Nanobody design against ribosomal protein bL21

A glutamate just past the end of a β-strand marks this site on large ribosomal subunit protein bL21. The starting nanobody meets it through backbone, packing and charge.

Target sequence: MYAIIKTGGKQIKVEEGQTVYIEKLAAEAGETVTFEDVLFVGGDNVKVGNPTVEGATVTAKVEKQGRAKKITVFRYKPKKNVHKKQGHRQPYTKVTIEKINA

Starting nanobody: DVQLVESGGGLVQAGGSLRVSCAASGRTSSIHDMGWFRQAPGKEREFVAAIDLRRGILYYADSVKGRFTISRDSAKNTVYLQMNSLKPEDTAVYYCAALVSEYSYSVTHTKYWDYWGQGTQVTVSS

Predicted complex (target, then binder):
């Protein structure tokens, strides 16, 4: 069984036990969050939202708050790497999907 | 500015259910999150539940998970707290809160929230 959730303008396919990275949440590690906007539930009993599946939610546990690793493109190493500029790190929240309530 | 008005409090027997409401007015389009806190006599205000109105993310205190449900009516800028399987320990003044600024804390911290209602009393008798 899987679900497609909408959060922050993005659609994410999730399964129970899966770890996903999402836009930073106002939560600390160990806290539980619930995604209310479930667009689709797939598997044996398919449910299609209009626009969301009524009564469906997805529960997740916050694992950590962090920032994405700096992305370095070695094929394009800057000739003038004298700048102390680092790559941009996007804030994220790492969550583990605990339950799909369909 | 944002004004928050709670309603729906009252007296209920243990095991019963009650729904409290929070109506937001004023500059409601600037609200990012809404939530519920409660304060029992002699205790600090504690987090109950919150909703991120833009991302559809719900937060619950461990003490209320499975018993309480936060929901919204986006057409009316109203959030609800459905409280089932009520216990005497749930007796408190329930406060609505709203966030319009960028967050700097977890939703469980009172400093996260910009506006507060005046509260509604919920009393659970045994």
């Amino acid at each position: 069984m899987y679900a497609i959730i909408k959060t922050g303008g993005k659609q994410i396919k999730v399964e129970e036990g899966q770890t996903v990275y999402i836009e930073k949440l106002a939560a600390e590690a160990g806290e539980t969050v619930t995604f209310e906007d479930v667009l689709f539930v797939g598997g044996d009993n398919v449910k299609v939202g209009n626009p969301t599946v009524e009564g469906a939610t997805v529960t997740a546990k916050v694992e950590k708050q962090g920032r994405a690793k700096k992305i370095t493109v070695f094929r394009y190493k800057p000739k003038k790497n004298v700048h102390k500029k680092q790559g941009h790190r996007q804030p994220y929240t790492k969550v583990t999907i605990e339950k799909i309530n369909a | 500015d944002v004004q928050l008005v709670e309603s729906g409090g009252g007296l209920v027997q243990a095991g019963g259910s009650l729904r409290v409401s929070c109506a937001a007015s004023g500059r409601t389009s600037s609200i990012h999150d809404m939530g519920w806190f409660r304060q029992a006599p002699g205790k600090e205000r504690e987090f109950v539940a919150a909703i991120d109105l833009r991302r559809g993310i719900l937060y619950y205190a461990d003490s209320v998970k499975g018993r309480f449900t936060i929901s919204r009516d986006s057409a009316k800028n109203t959030v609800y707290l459905q409280m089932n399987s009520l216990k005497p320990e749930d007796t408190a003044v329930y406060y609505c809160a709203a966030l319009v600024s960028e967050y700097s804390y977890s939703v469980t911290h009172t400093k996260y929230w910009d506006y507060w209602g005046q509260g509604t009393q919920v009393t659970v008798s045994s």

Structures and binding effects alike come from computation, and none are measured. Numbering is sequential along each chain, with no antibody scheme.

The glutamate is target E36. Nanobody CDR2 lies along the strand leading to it, T32 to F35, flanked by framework K65 on T32 and R72 on E36 and D37. CDR3 covers the target loop around A26. All mutations are in the nanobody, and each design is compared with the parent sequence, the best one so far.

G56→H changes a CDR2 glycine whose backbone hydrogen-bonds to that of target E36. The mutation is expected to help and is kept. Histidine retains that bond while packing against target D37 and hydrogen-bonding to it. This added reach probably outweighs nanobody R55 losing touch with target G8 and the E23 backbone.

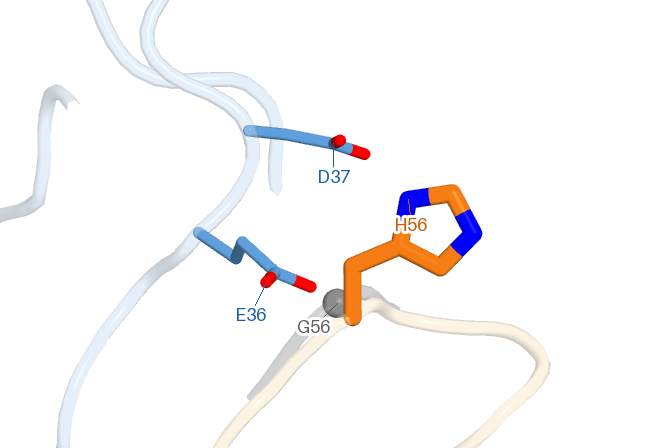
G56→H near target E36 and D37, with the old side chain gray, the new one orange and target residues blue. Each close-up shows one of several predicted models, with close polar atoms joined by dashes; some don't hold up in repeat predictions, and the text doesn't count them.

T108→A shortens a CDR3 residue that only grazes target E31. Predicted binding is essentially unchanged, and the parent sequence stays. Alanine grazes E31 too, so the threonine hydroxyl seems to add little.

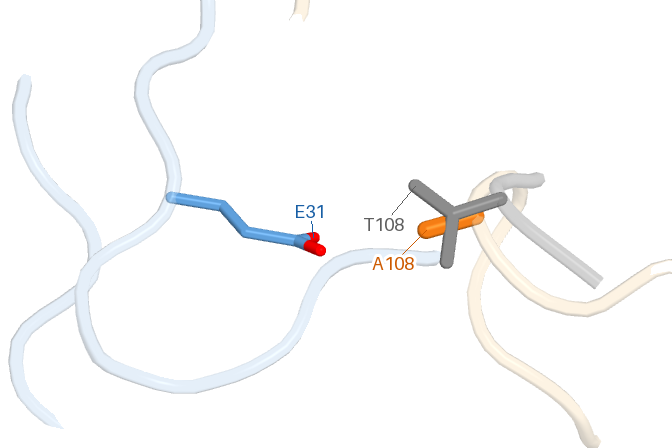
T108→A near target E31.

I51→H, R55→H, I57→T and L58→N come together in CDR2. In the parent sequence, I51 brushes target E36, R55 forms a salt bridge with E23 and bonds to the K24 backbone, I57 rests on F35, and L58 lies against T34 and E36. The design ranks far worse, with no reliable binding mode. Losing both charge and hydrophobic packing is a plausible cause, though the mutations cannot be judged separately.

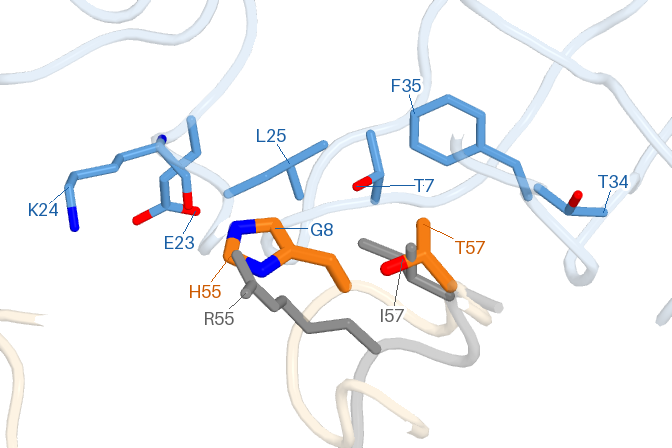
R55→H and I57→T near target E23, K24 and F35.

S29→D adds a negative charge in CDR1, where serine has no stable target contact. Predicted binding is improved, and D29 joins the parent sequence. Aspartate makes no stable contact either, so the contacts leave the gain unexplained.

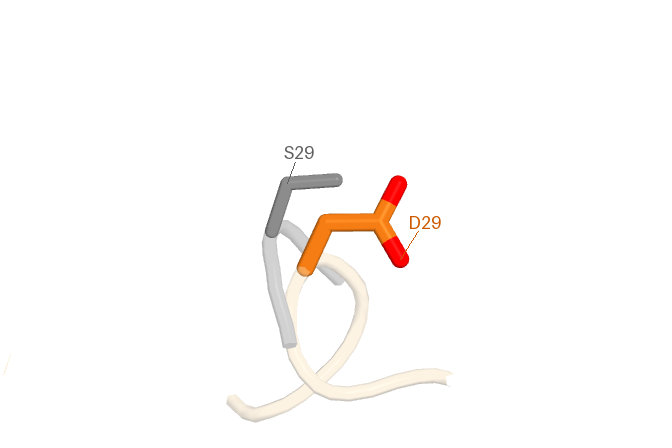
S29→D, with no target residue close enough to draw.

L58→A is paired with Y103→S. L58 shares a backbone hydrogen bond with target T34 and packs against T34 and E36, while Y103 in CDR3 bonds to the K24 backbone and covers A26. The pair is expected to hurt and is dropped. Alanine keeps only the backbone bond, and serine loses contact. Nanobody R54 and R55 gain contacts with target E23, but S106 and H109 lose theirs with A27 and E28, respectively. Reduced packing may explain the result.

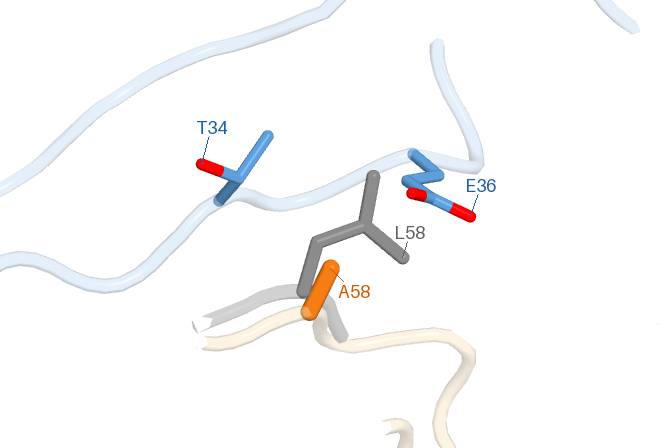
L58→A near target T34 and E36.

The next design combines R55→D, I57→T, Y59→Q and Y105→E. R55 bonds to the target K24 backbone, I57 contacts F35, Y59 lies on A27 and V33, and Y105 skims A26. Predicted binding is sharply reduced, and no dependable complex emerges. Adding acids near an acidic surface while removing nonpolar bulk could account for this.

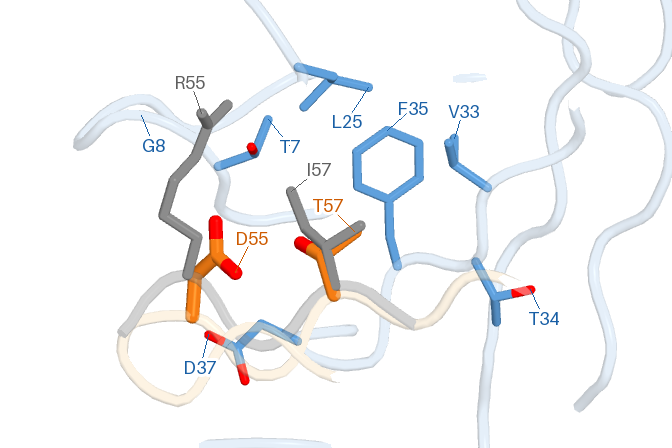
R55→D and I57→T, overlaid on the parent's pose, near target T7, L25 and F35.

R55→V, H56→R, V107→M and H109→N span CDR2 and CDR3. R55 bonds to the target K24 backbone, H56 engages E36 and D37, V107 pairs with the A26 backbone, and H109 bonds to E28. This design ranks far worse and cannot be placed on the target with confidence. An arginine at 56 apparently does not make up for the other changes, despite the acids nearby.

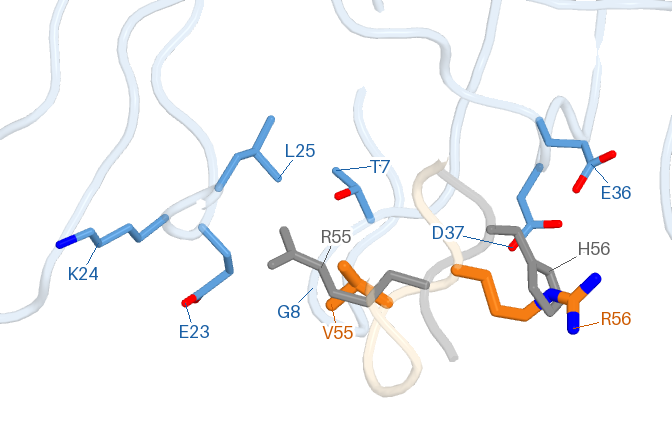
H56→R and R55→V near target K24, E36 and D37.

R55→W, L58→N, S106→R and V107→F also alter both loops. The original residues hold the target K24 backbone (R55), T34 and E36 (L58), A27, E28 and E31 (S106), and the A26 backbone (V107). The set is expected to hurt badly, and its placement is uncertain. Bulky replacements may crowd the interface, but none is tested alone.

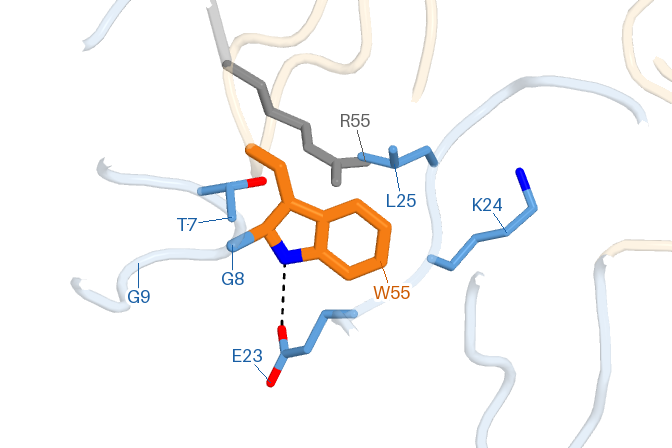
R55→W near target T7, G8, E23 and K24.

S104→D, S106→T, T108→A and Y112→R all fall in CDR3. S104 has no stable contact, S106 lies on target A27 and E28, both S106 and T108 now bond to E31, and Y112 rests on A26. The design ranks better and becomes the parent sequence. D104 forms a salt bridge with target K24, and T106 packs along A26, A27 and E28. The E31 bonds disappear, R112 only brushes A26, and Y103 leaves it. Meanwhile nanobody Y59 gains packing and a bond to the A26 backbone, and R55 settles against E23. The new charge pair and closer fit may both contribute, but no single mutation can take the credit.

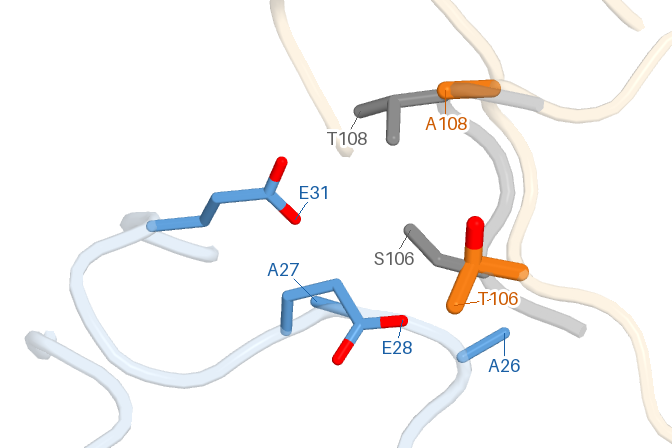
S106→T and T108→A near target A26, A27, E28 and E31.

M34→E replaces a CDR1 methionine with no stable target contact. Predicted binding is reduced, so methionine stays. Glutamate gains no contact. This position usually points into the nanobody core, where a charge could disturb the support for the loops.

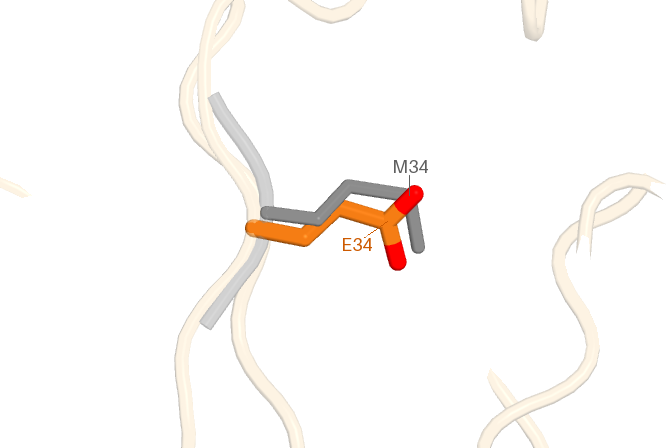
M34→E, with no target residue close enough to draw.

R55→D returns, this time with R112→F. R55 now packs on target E23 and hydrogen-bonds to T7 and the E23 and K24 backbones, while R112 lightly touches A26. The pair ranks far worse and yields no trustworthy pose. Aspartate cannot donate those bonds and may repel E23, although the change at 112 could also be responsible.

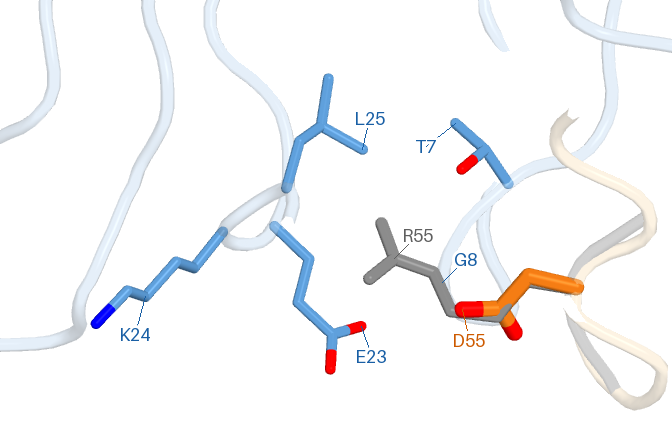
R55→D, overlaid on the parent's pose, near target T7, E23 and K24.

R55→G, I57→L, Y59→N and T106→M are made together. R55 holds target T7, E23 and K24, I57 sits on L25 and F35, Y59 spans A26, A27 and V33, and T106 lines A26 to E28. Predicted binding falls steeply, with no reliable arrangement of the two proteins. Removing the large side chains at 55 and 59 probably strips away much of the contact surface.

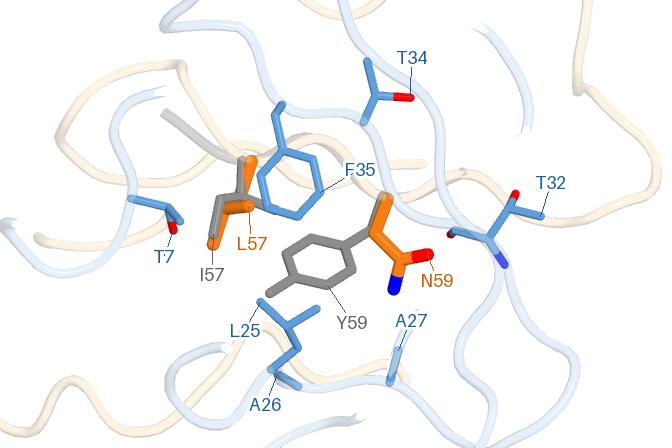
Y59→N and I57→L, overlaid on the parent's pose, near target L25, A26, A27 and F35.

D33→S removes a CDR1 charge that makes no lasting contact with the target. It is expected to hurt and is not kept. Serine makes no lasting contact either, so any effect is presumably indirect.

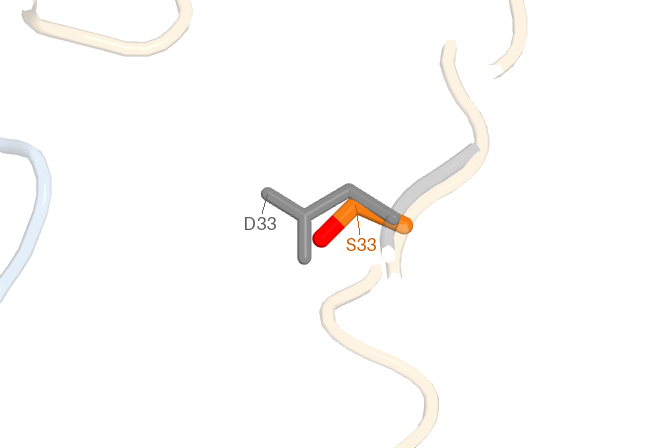
D33→S, with no target residue close enough to draw.

Y103→S is tried again, now with T110→E. Neither CDR3 residue has a stable target contact in the current parent sequence. Predicted binding is improved, and both mutations carry forward. The new residues also stay off the target, leaving no direct explanation. Unlike in the earlier Y103→S design, the tyrosine has no contacts to lose and L58 is intact.

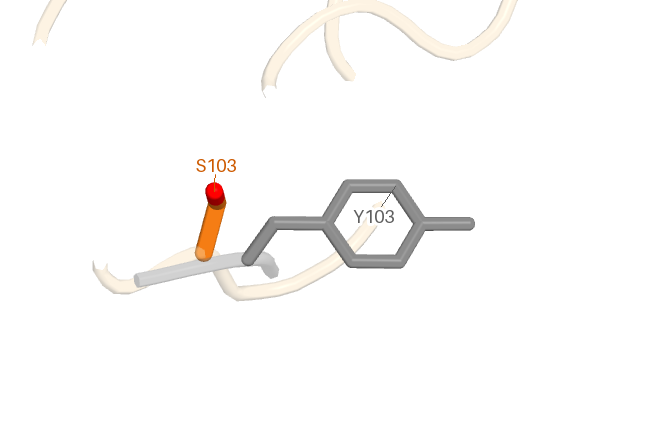
Y103→S, with no target residue close enough to draw.

R55→Q alone replaces the arginine that bonds to target T7 and the E23 and K24 backbones and packs on E23. The design ranks worse and is set aside. Glutamine bonds to the G8 backbone instead. Being shorter and neutral, it probably cannot bridge these sites as arginine does.

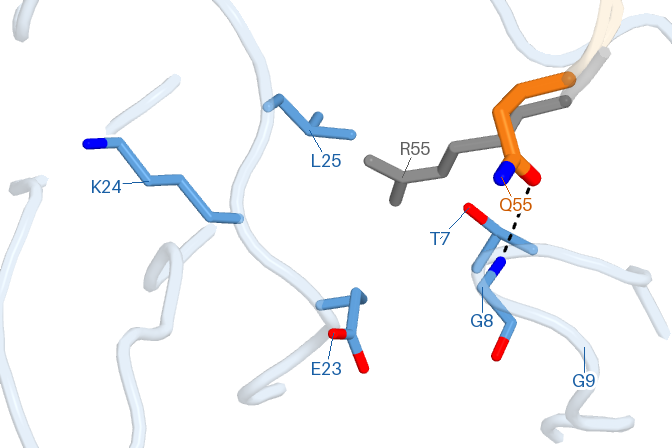
R55→Q near target T7, G8, E23 and K24.

R112→L changes a residue with only a glancing contact on target A26. Predicted binding is greatly reduced, so arginine stays. Leucine has no stable contact, and nanobody R55 loses its bond to T7 while Y59 loses its hold on A26. R112 may therefore help position the rest of the interface.

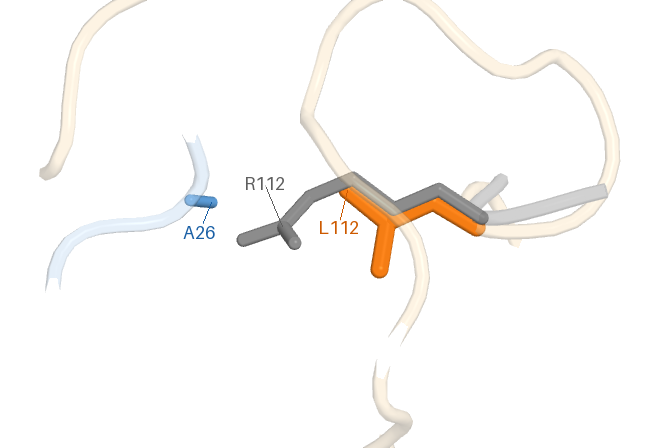
R112→L near target A26.

R55→I and R112→Y replace the arginine at target T7, E23 and K24 and the one skimming A26. Together they are expected to hurt severely, and no convincing complex is found. Isoleucine has no side-chain hydrogen-bond donor, which may matter. Tyrosine occupied 112 in earlier parent sequences, so it is unlikely to prevent a pose by itself.

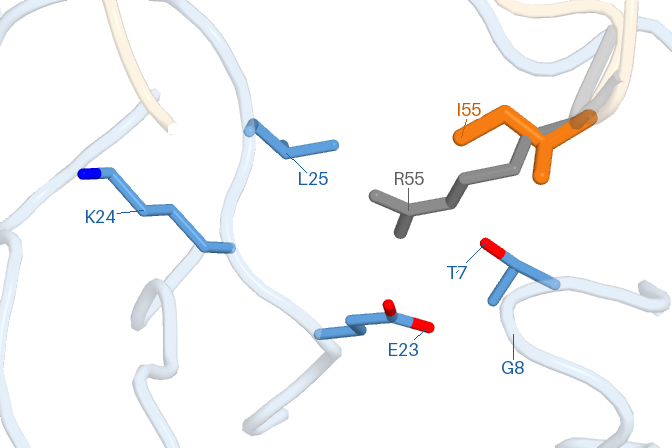
R55→I, overlaid on the parent's pose, near target T7, E23 and K24.

I57→W enlarges the side chain resting on target L25 and F35. It ranks far worse and is discarded. Tryptophan touches more of the target, adding E23, K24, V33 and a bond to T7. However, nanobody R55 trades its bonds to T7 and the E23 and K24 backbones for a salt bridge with E23. The large ring seems to displace the arginine.

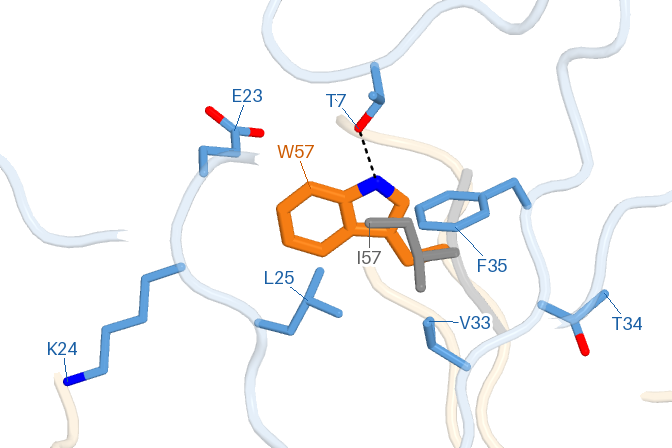
I57→W near target T7, E23, K24, L25 and F35.

L58→I and Y105→F are both conservative. L58 pairs with the target T34 backbone and packs against T34 and E36, while Y105 just reaches A26. Predicted binding is reduced, and the parent sequence stands. Isoleucine keeps the backbone bond and E36 contact but loses the packing on T34, and phenylalanine still grazes A26. Leucine's shape may fit the strand better, though the missing tyrosine hydroxyl could also count.

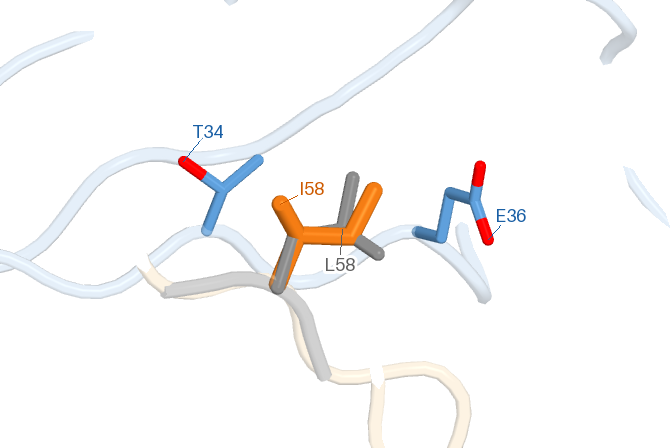
L58→I near target T34 and E36.

The best design overall carries S29→D, G56→H, Y103→S, S104→D, S106→T, T108→A, T110→E and Y112→R. It ranks far better than the start, and confidence in its predicted interface is moderate.

Final nanobody: DVQLVESGGGLVQAGGSLRVSCAASGRTDSIHDMGWFRQAPGKEREFVAAIDLRRHILYYADSVKGRFTISRDSAKNTVYLQMNSLKPEDTAVYYCAALVSESDYTVAHEKRWDYWGQGTQVTVSS

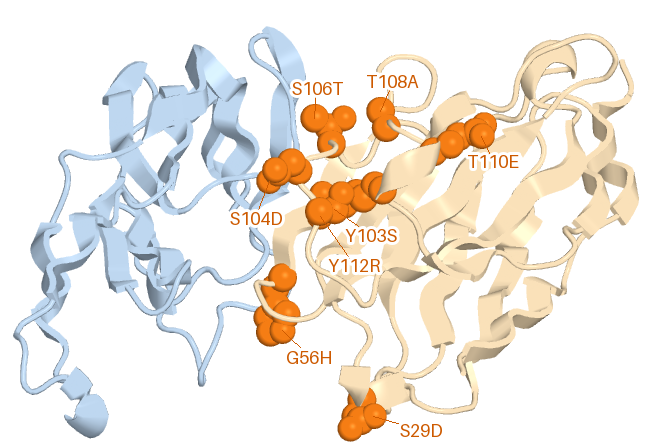
The final complex, with the target pale blue, the nanobody pale orange and side chains that differ from the start as orange spheres.

The predictions favor a binder whose CDR2 pairs with the target backbone at T34 and E36. They favor a long, positive hydrogen-bond donor at 55 for target T7, E23 and K24, and histidine at 56 for D37. Position 57 suits a medium hydrophobic side chain on L25 and F35, and 58 a leucine across T34 and E36. The best design also has an aromatic Y59 on A26, A27 and V33, with framework K65 and R72 meeting T32 and E36. In CDR3, compact T106 lines the A26 to E28 loop and V107 bonds to the A26 backbone, though neither position is tested alone.

The predictions argue against replacing R55, crowding it with a large ring at 57, or stripping the packing from CDR2. They also disfavor R112→L, M34→E and D33→S, so a residue with little or no target contact is not necessarily free to change.